Mutating a nanobody against the ThiamineS protein

The target was the ThiamineS protein from Desulfurococcus.

Target sequence: MIKVKVVFIGIIAEAIGTHIEEYSIQENTRLNELLDVIAEKHPFLQEILRNIPLINTYVNGRHVDLNHVLEDNDEVIIAPPFFEGG

Starting nanobody, numbered sequentially along the chain: QVQLQESGGGLVQAGGSLRLSCAKSGRGYIILSWGWFRQAPGKEREFVAAIFWGNDSTNYADSVKGRFTILRDKGMNTAYLQMNSLEPEDTAVYYCAASARSDLTGEDAHFWGQGTQVTVSS

Backbone model:
């Protein structure tokens, strides 16, 4: 098991009601698999996540694709378009 | 890569005010938090203030609470430190710091500026 923090930005955080959550996940979990776990906890997010061109994802501050393999203590950022960096 | 540049330091009389600015340049890295640290001669660098972009929550060292305010622009390209009621013990080199992590109260910054001198005379 590894632990990751998920940081929600802007309207995503407002819809969820918090800016940070911690998740315990299996080793070798990919970002898209984590997004499924988050969407199970926050069903409203499922519609947002299915519109991937409208969402930017980052790990430790760098933009990543959905195949990115997560590591222990990673911080995953889920953000709408138009914020800094991008 | 990201670069940070402080400005706004200088000499000020006790009781006065000063606003520091920190400008980010470069791209390819998202910044979640900004911080200010300071180092007086012969002392260890100490935390002053931090702001988390997500909800604009702030954290301050006890020694500056009520006198200093950390601020940011809407795009996280610039952070500020408004310093009011300055005291001689505030004399230090002030460093801007930035992190892609959700907190910045320790030495977890990814990027540091070169520093700007603040001198408060009695």
């Amino acid at each position: 098991m590894i632990k990751v923090k998920v940081v929600f930005i802007g309207i995503i955080a407002e819809a969820i009601g918090t800016h940070i959550e911690e998740y315990s996940i299996q080793e070798n979990t990919r970002l898209n698999e984590l997004l499924d776990v988050i969407a199970e906890k926050h069903p409203f997010l499922q519609e947002i996540l299915r519109n991937i061109p409208l969402i930017n994802t980052y790990v430790n501050g760098r933009h990543v694709d959905l195949n990115h393999v997560l590591e222990d203590n990673d911080e995953v950022i889920i953000a709408p378009p138009f914020f800094e960096g991008g | 890569q990201v670069q940070l540049q402080e400005s706004g330091g200088g000499l000020v009389q006790a009781g006065g005010s000063l606003r520091l600015s920190c400008a980010k340049s470069g791209r390819g890295y998202i910044i979640l938090s900004w911080g200010w640290f300071r180092q007086a001669p012969g002392k260890e660098r100490e935390f002053v203030a931090a702001i988390f972009w997500g909800n604009d929550s702030t954290n301050y060292a006890d020694s500056v609470k009520g006198r200093f305010t950390i601020l940011r622009d809407k795009g996280m390209n610039t952070a500020y430190l408004q310093m009011n009621s300055l005291e001689p013990e505030d004399t230090a080199v002030y460093y801007c710091a930035a992190s892609a992590r959700s907190d910045l109260t320790g030495e977890d910054a990814h990027f540091w500026g070169q520093g700007t001198q603040v001198t408060v005379s009695s």

All structures and effects on binding described here came from computer prediction, not from laboratory measurement.

The first step put serine in place of Arg101 and tyrosine in place of Ser102, both in the nanobody's CDR3 loop. Arg101 had formed a salt bridge with the target's Glu75 and hydrogen bonds to Asn60 and the Asn73 backbone, while Ser102 had also hydrogen-bonded to Glu75. The pair underperformed the starting design in silico. No reliable binding arrangement emerged, perhaps because both links to Glu75 were disturbed at once.

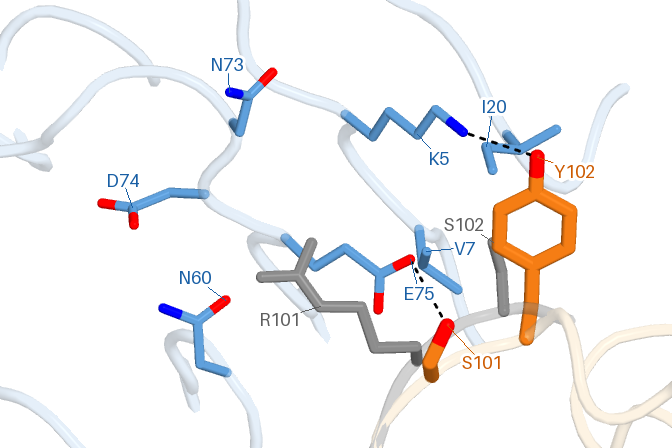
Serine at 101 and tyrosine at 102 near target Asn60 and Glu75, with old side chains gray, new ones orange and target residues blue. Each close-up shows one of several predicted models, with close polar atoms joined by dashes; some don't hold up in repeat predictions, and the text doesn't count them.

The starting design remained the reference, meaning the best so far. The next step tried leucine in place of Phe52, a CDR2 residue resting on the target's Val7, His19 and Ile20, and lysine in place of Arg101. This version scored below the reference. Its placement was uncertain, so the smaller hydrophobic group and the altered positive side chain could not be judged separately.

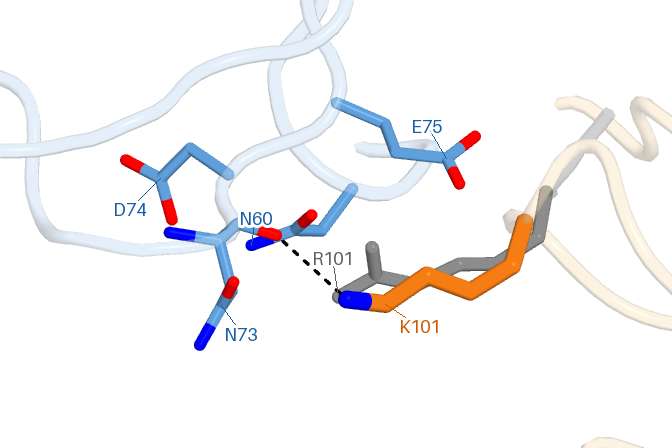
Lysine at 101 near target Asn60, Asn73 and Glu75.

Then came phenylalanine in place of Arg101 alone, at the contact with the target's Asn60, Asn73 and Glu75. The mutant was expected to be a weaker binder. It could not be placed with confidence, suggesting that the starting design relied on arginine's polar contacts.

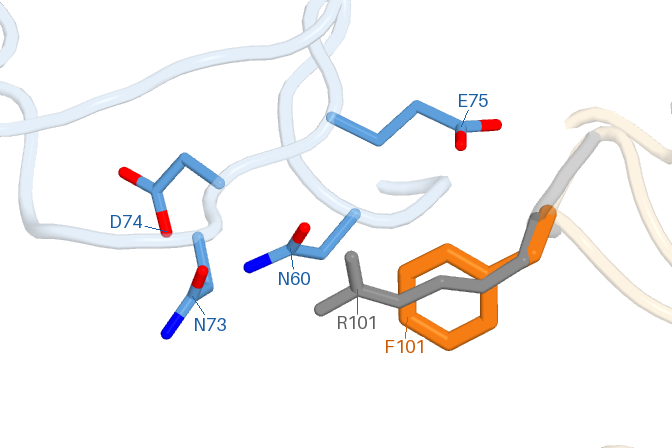
Phenylalanine at 101 near target Asn60, Asn73 and Glu75.

The following step combined valine in place of Leu32, in CDR1, with serine in place of Gly54, in CDR2. Leu32 had lain against the target's Val7 and Ile77, and the Gly54 backbone had hydrogen-bonded to His19. The design scored about level with the reference and was not kept. Its pose was too uncertain to explain why.

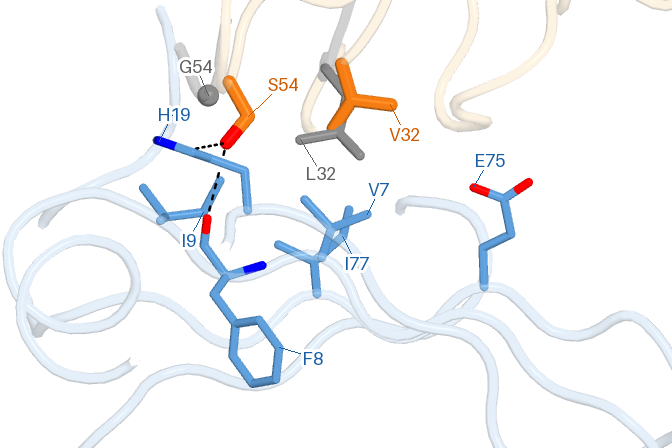
Valine at 32 and serine at 54 near target Val7, His19 and Ile77.

Next was proline in place of Gly54, whose only contact had been that backbone bond to the target's His19. It outperformed the reference in silico by a wide margin and replaced it. Proline kept the bond and nestled against the target's Val7, Ile9 and His19. Elsewhere, the nanobody's Ile30 gained contact with Ile77 and Gly85, while Arg101 lost its bond to Asn60. The ring probably covered a hydrophobic patch that glycine left bare, and may have stiffened the loop.

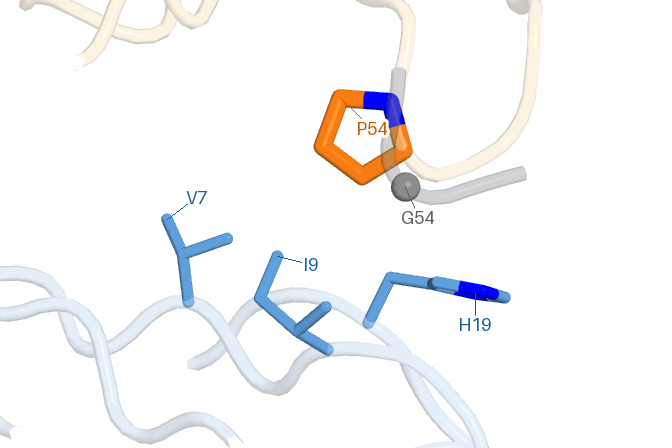
Proline at 54 near target Val7, Ile9 and His19.

On that background came glycine in place of Asn55, which had leaned on the target's His19. Weaker binding was predicted. Glycine hardly reached the histidine, so lost packing, or a looser loop, was the likely cost.

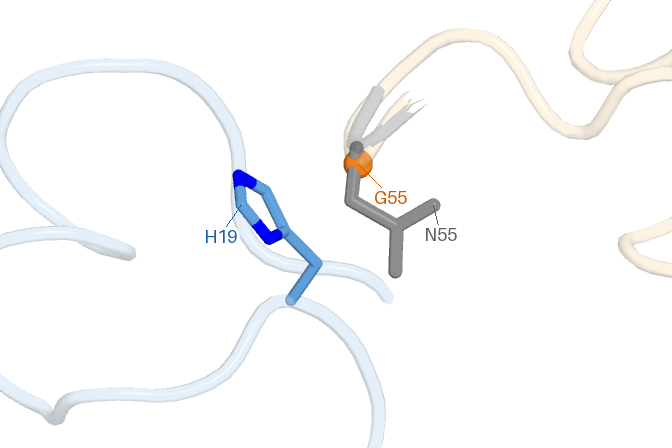
Glycine at 55 near target His19.

Another step paired valine in place of Ile30 with proline in place of Ala100. In CDR1, Ile30 had touched the target's Tyr58, Gly61, Ile77, Phe83 and Gly85, with a backbone hydrogen bond to Gly61. In CDR3, Ala100 had touched Asn60. The pair scored above the reference, and both mutations were carried forward. Valine kept the bond and the packing except against Gly61, proline stayed on Asn60, and Arg101 regained its bond to Asn60. A better-seated CDR3 was a plausible cause, though neither mutation was tested alone.

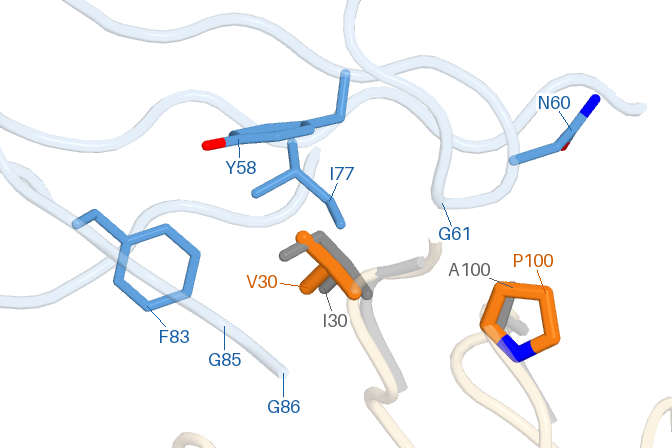
Valine at 30 and proline at 100 near target Tyr58, Asn60, Ile77 and Phe83.

Arginine in place of Tyr29 was then tried with tryptophan in place of Phe52. Tyr29, in CDR1, had rested on the target's Gly61 and Arg62 and hydrogen-bonded to the latter, while Phe52 had covered Val7 and Ile20. The combination underperformed in silico. Arg29 bonded to the target's Asn60 backbone but lay near the like charge of Arg62. Trp52 added contact with His19, while the nanobody's Pro54 lost its packing there. Either repulsion or crowding could have been responsible.

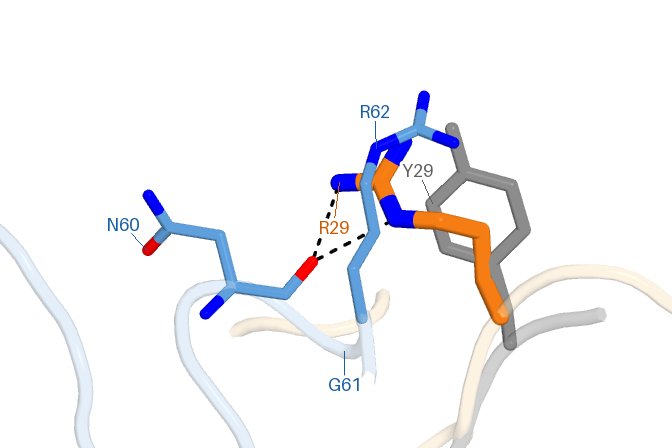
Arginine at 29 near target Asn60, Gly61 and Arg62.

The next step took arginine in place of Tyr29 by itself, again beside the target's Gly61 and Arg62. Expected binding was about unchanged, and the reference stayed. Arginine touched both residues and bonded to the Asn60 backbone, perhaps offsetting the repulsion and tyrosine's lost bond. That pointed to tryptophan as the liability in the previous step.

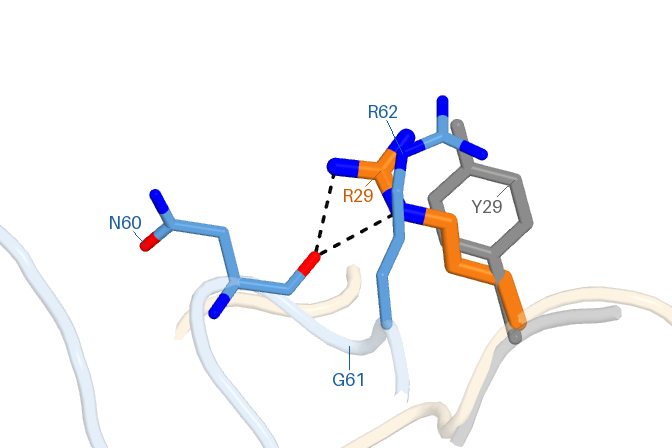
The lone mutation to arginine at 29, near target Asn60, Gly61 and Arg62.

Then came glycine in place of Pro54, which in this reference lay against the target's Ile9 and His19. The design scored far below the reference. The backbone bond to His19 survived but the packing vanished, supporting the idea that the ring itself mattered.

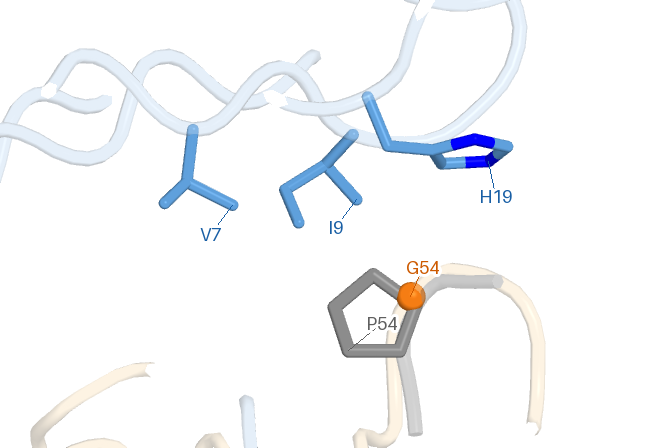
Glycine at 54 near target Val7, Ile9 and His19.

Glycine in place of Leu32 followed, at the contact with the target's Val7 and Ile77. This was expected to be a much weaker binder. No dependable pose was found; removing the side chain presumably left a gap over those hydrophobic strand residues.

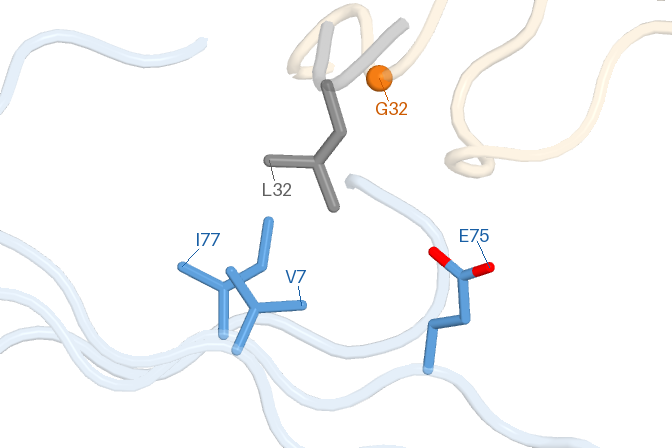
Glycine at 32 near target Val7, Glu75 and Ile77.

A further step put glutamine in place of both Asn55 and Pro100, which had touched the target's His19 and Asn60, respectively. In silico, it underperformed heavily. The model could not settle on a binding position, so the contacts offered no explanation and neither mutation could be singled out.

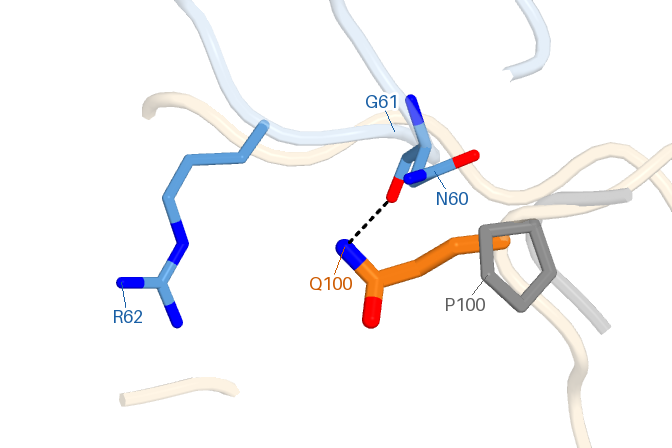
Glutamine at 100 near target Asn60, Gly61 and Arg62.

Next, arginine in place of Tyr29 was combined with phenylalanine in place of Arg101. Tyr29 had contacted the target's Gly61 and Arg62, and Arg101 had bonded to Asn60, Asn73 and Glu75. The design was expected to be a stronger binder and became the reference. Arg29 made the same contacts as when tried alone, and Phe101 lay against Asn60 and Glu75 without a salt bridge. Since Arg29 alone had been neutral, phenylalanine probably supplied the gain, possibly with its help. The same phenylalanine had hurt the starting design, so perhaps packing could replace the polar bonds only once the rest of the interface was better anchored.

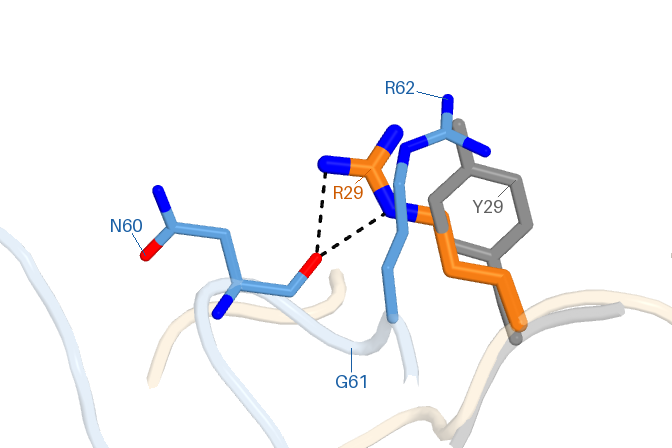
Arginine at 29, from the paired mutations, near target Asn60, Gly61 and Arg62.

The following step used threonine in place of Pro100 and glutamine in place of Phe101. Both old residues had touched the target's Asn60, and Phe101 also Glu75. The result scored below the reference. Threonine reached Asn60 and Gly61, while glutamine kept only Glu75. Lost rigidity, lost aromatic packing, or both might have accounted for it.

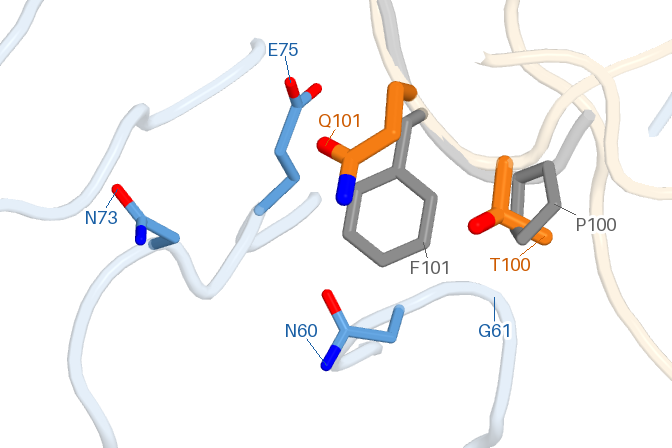
Threonine at 100 and glutamine at 101 near target Asn60, Gly61 and Glu75.

Then came arginine in place of Phe52, which had covered the target's Val7 and Ile20, and histidine in place of Ser102, which had hydrogen-bonded to Glu75. Predicted binding was far weaker. With no trustworthy pose, a charge on a hydrophobic patch and extra bulk beside Glu75 both remained suspects.

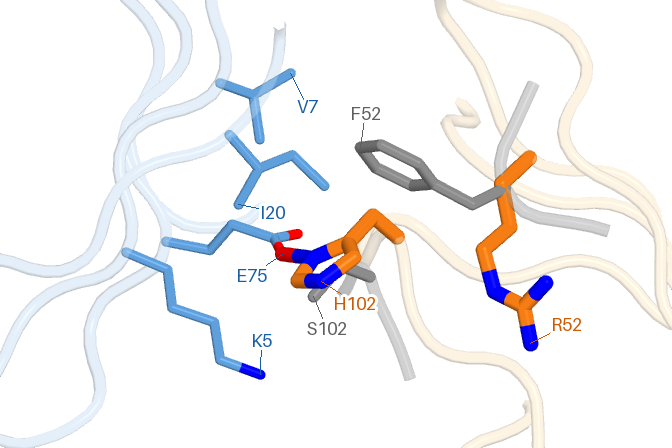
Arginine at 52 and histidine at 102 near target Lys5, Val7, Ile20 and Glu75.

Another step introduced asparagine in place of Val30 and tyrosine in place of Pro100. Val30 had touched the target's Tyr58, Gly61, Ile77 and Phe83, and Pro100 its Asn60. The pair scored far below the reference. Asn30 retained only Gly61, Tyr100 lay on Asn60 and Gly61, and the nanobody's Arg29 lost contact with both, while moving away from Arg62's charge. A polar residue probably suited the hydrophobic cluster poorly, and tyrosine may have displaced Arg29.

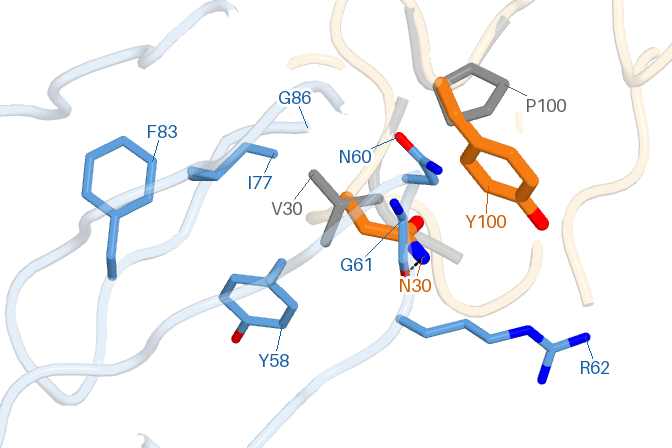
Asparagine at 30 and tyrosine at 100 near target Tyr58, Asn60, Ile77 and Phe83.

The best design overall thus carried Arg29, Val30, Pro54, Pro100 and Phe101. It far outperformed the start in silico, with a confidently modelled interface.

Final sequence: QVQLQESGGGLVQAGGSLRLSCAKSGRGRVILSWGWFRQAPGKEREFVAAIFWPNDSTNYADSVKGRFTILRDKGMNTAYLQMNSLEPEDTAVYYCAASPFSDLTGEDAHFWGQGTQVTVSS

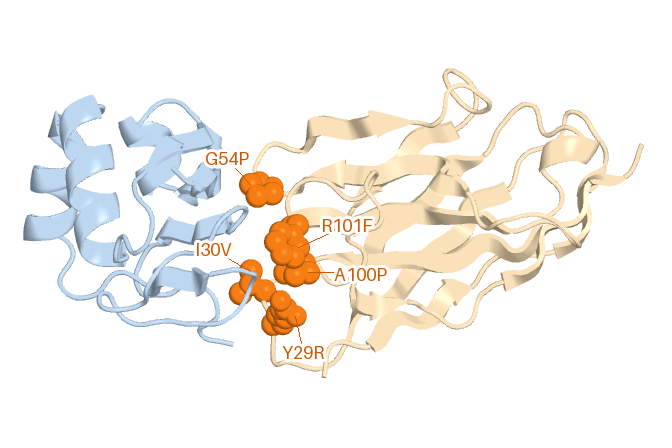
The final complex, with the target pale blue, the nanobody pale orange and side chains that differ from the start as orange spheres.

For this target, the predictions favored hydrophobic cover from CDR1 and CDR2. Nanobody Val30 sat on the target's Tyr58, Ile77 and Phe83, Leu32 on Val7 and Ile77, Phe52 on Val7 and Ile20, and the never-varied Trp53 on Ile9 and Phe83. Proline at 54, against Val7, Ile9 and His19, had the clearest support, with Asn55 beside it on His19. In CDR3, the predictions favored proline at 100 on the target's Asn60, a small hydrogen-bonding serine at 102 for Glu75, and phenylalanine at 101, though only in the improved background. Position 29 accepted tyrosine or arginine.

The predictions disfavored glycine at nanobody positions 32, 54 and 55, and probably tryptophan at 52. With less certainty, because these came in pairs, they also argued against polar or charged residues at 30 and 52, replacing the proline at 100, and bulky rings at 102.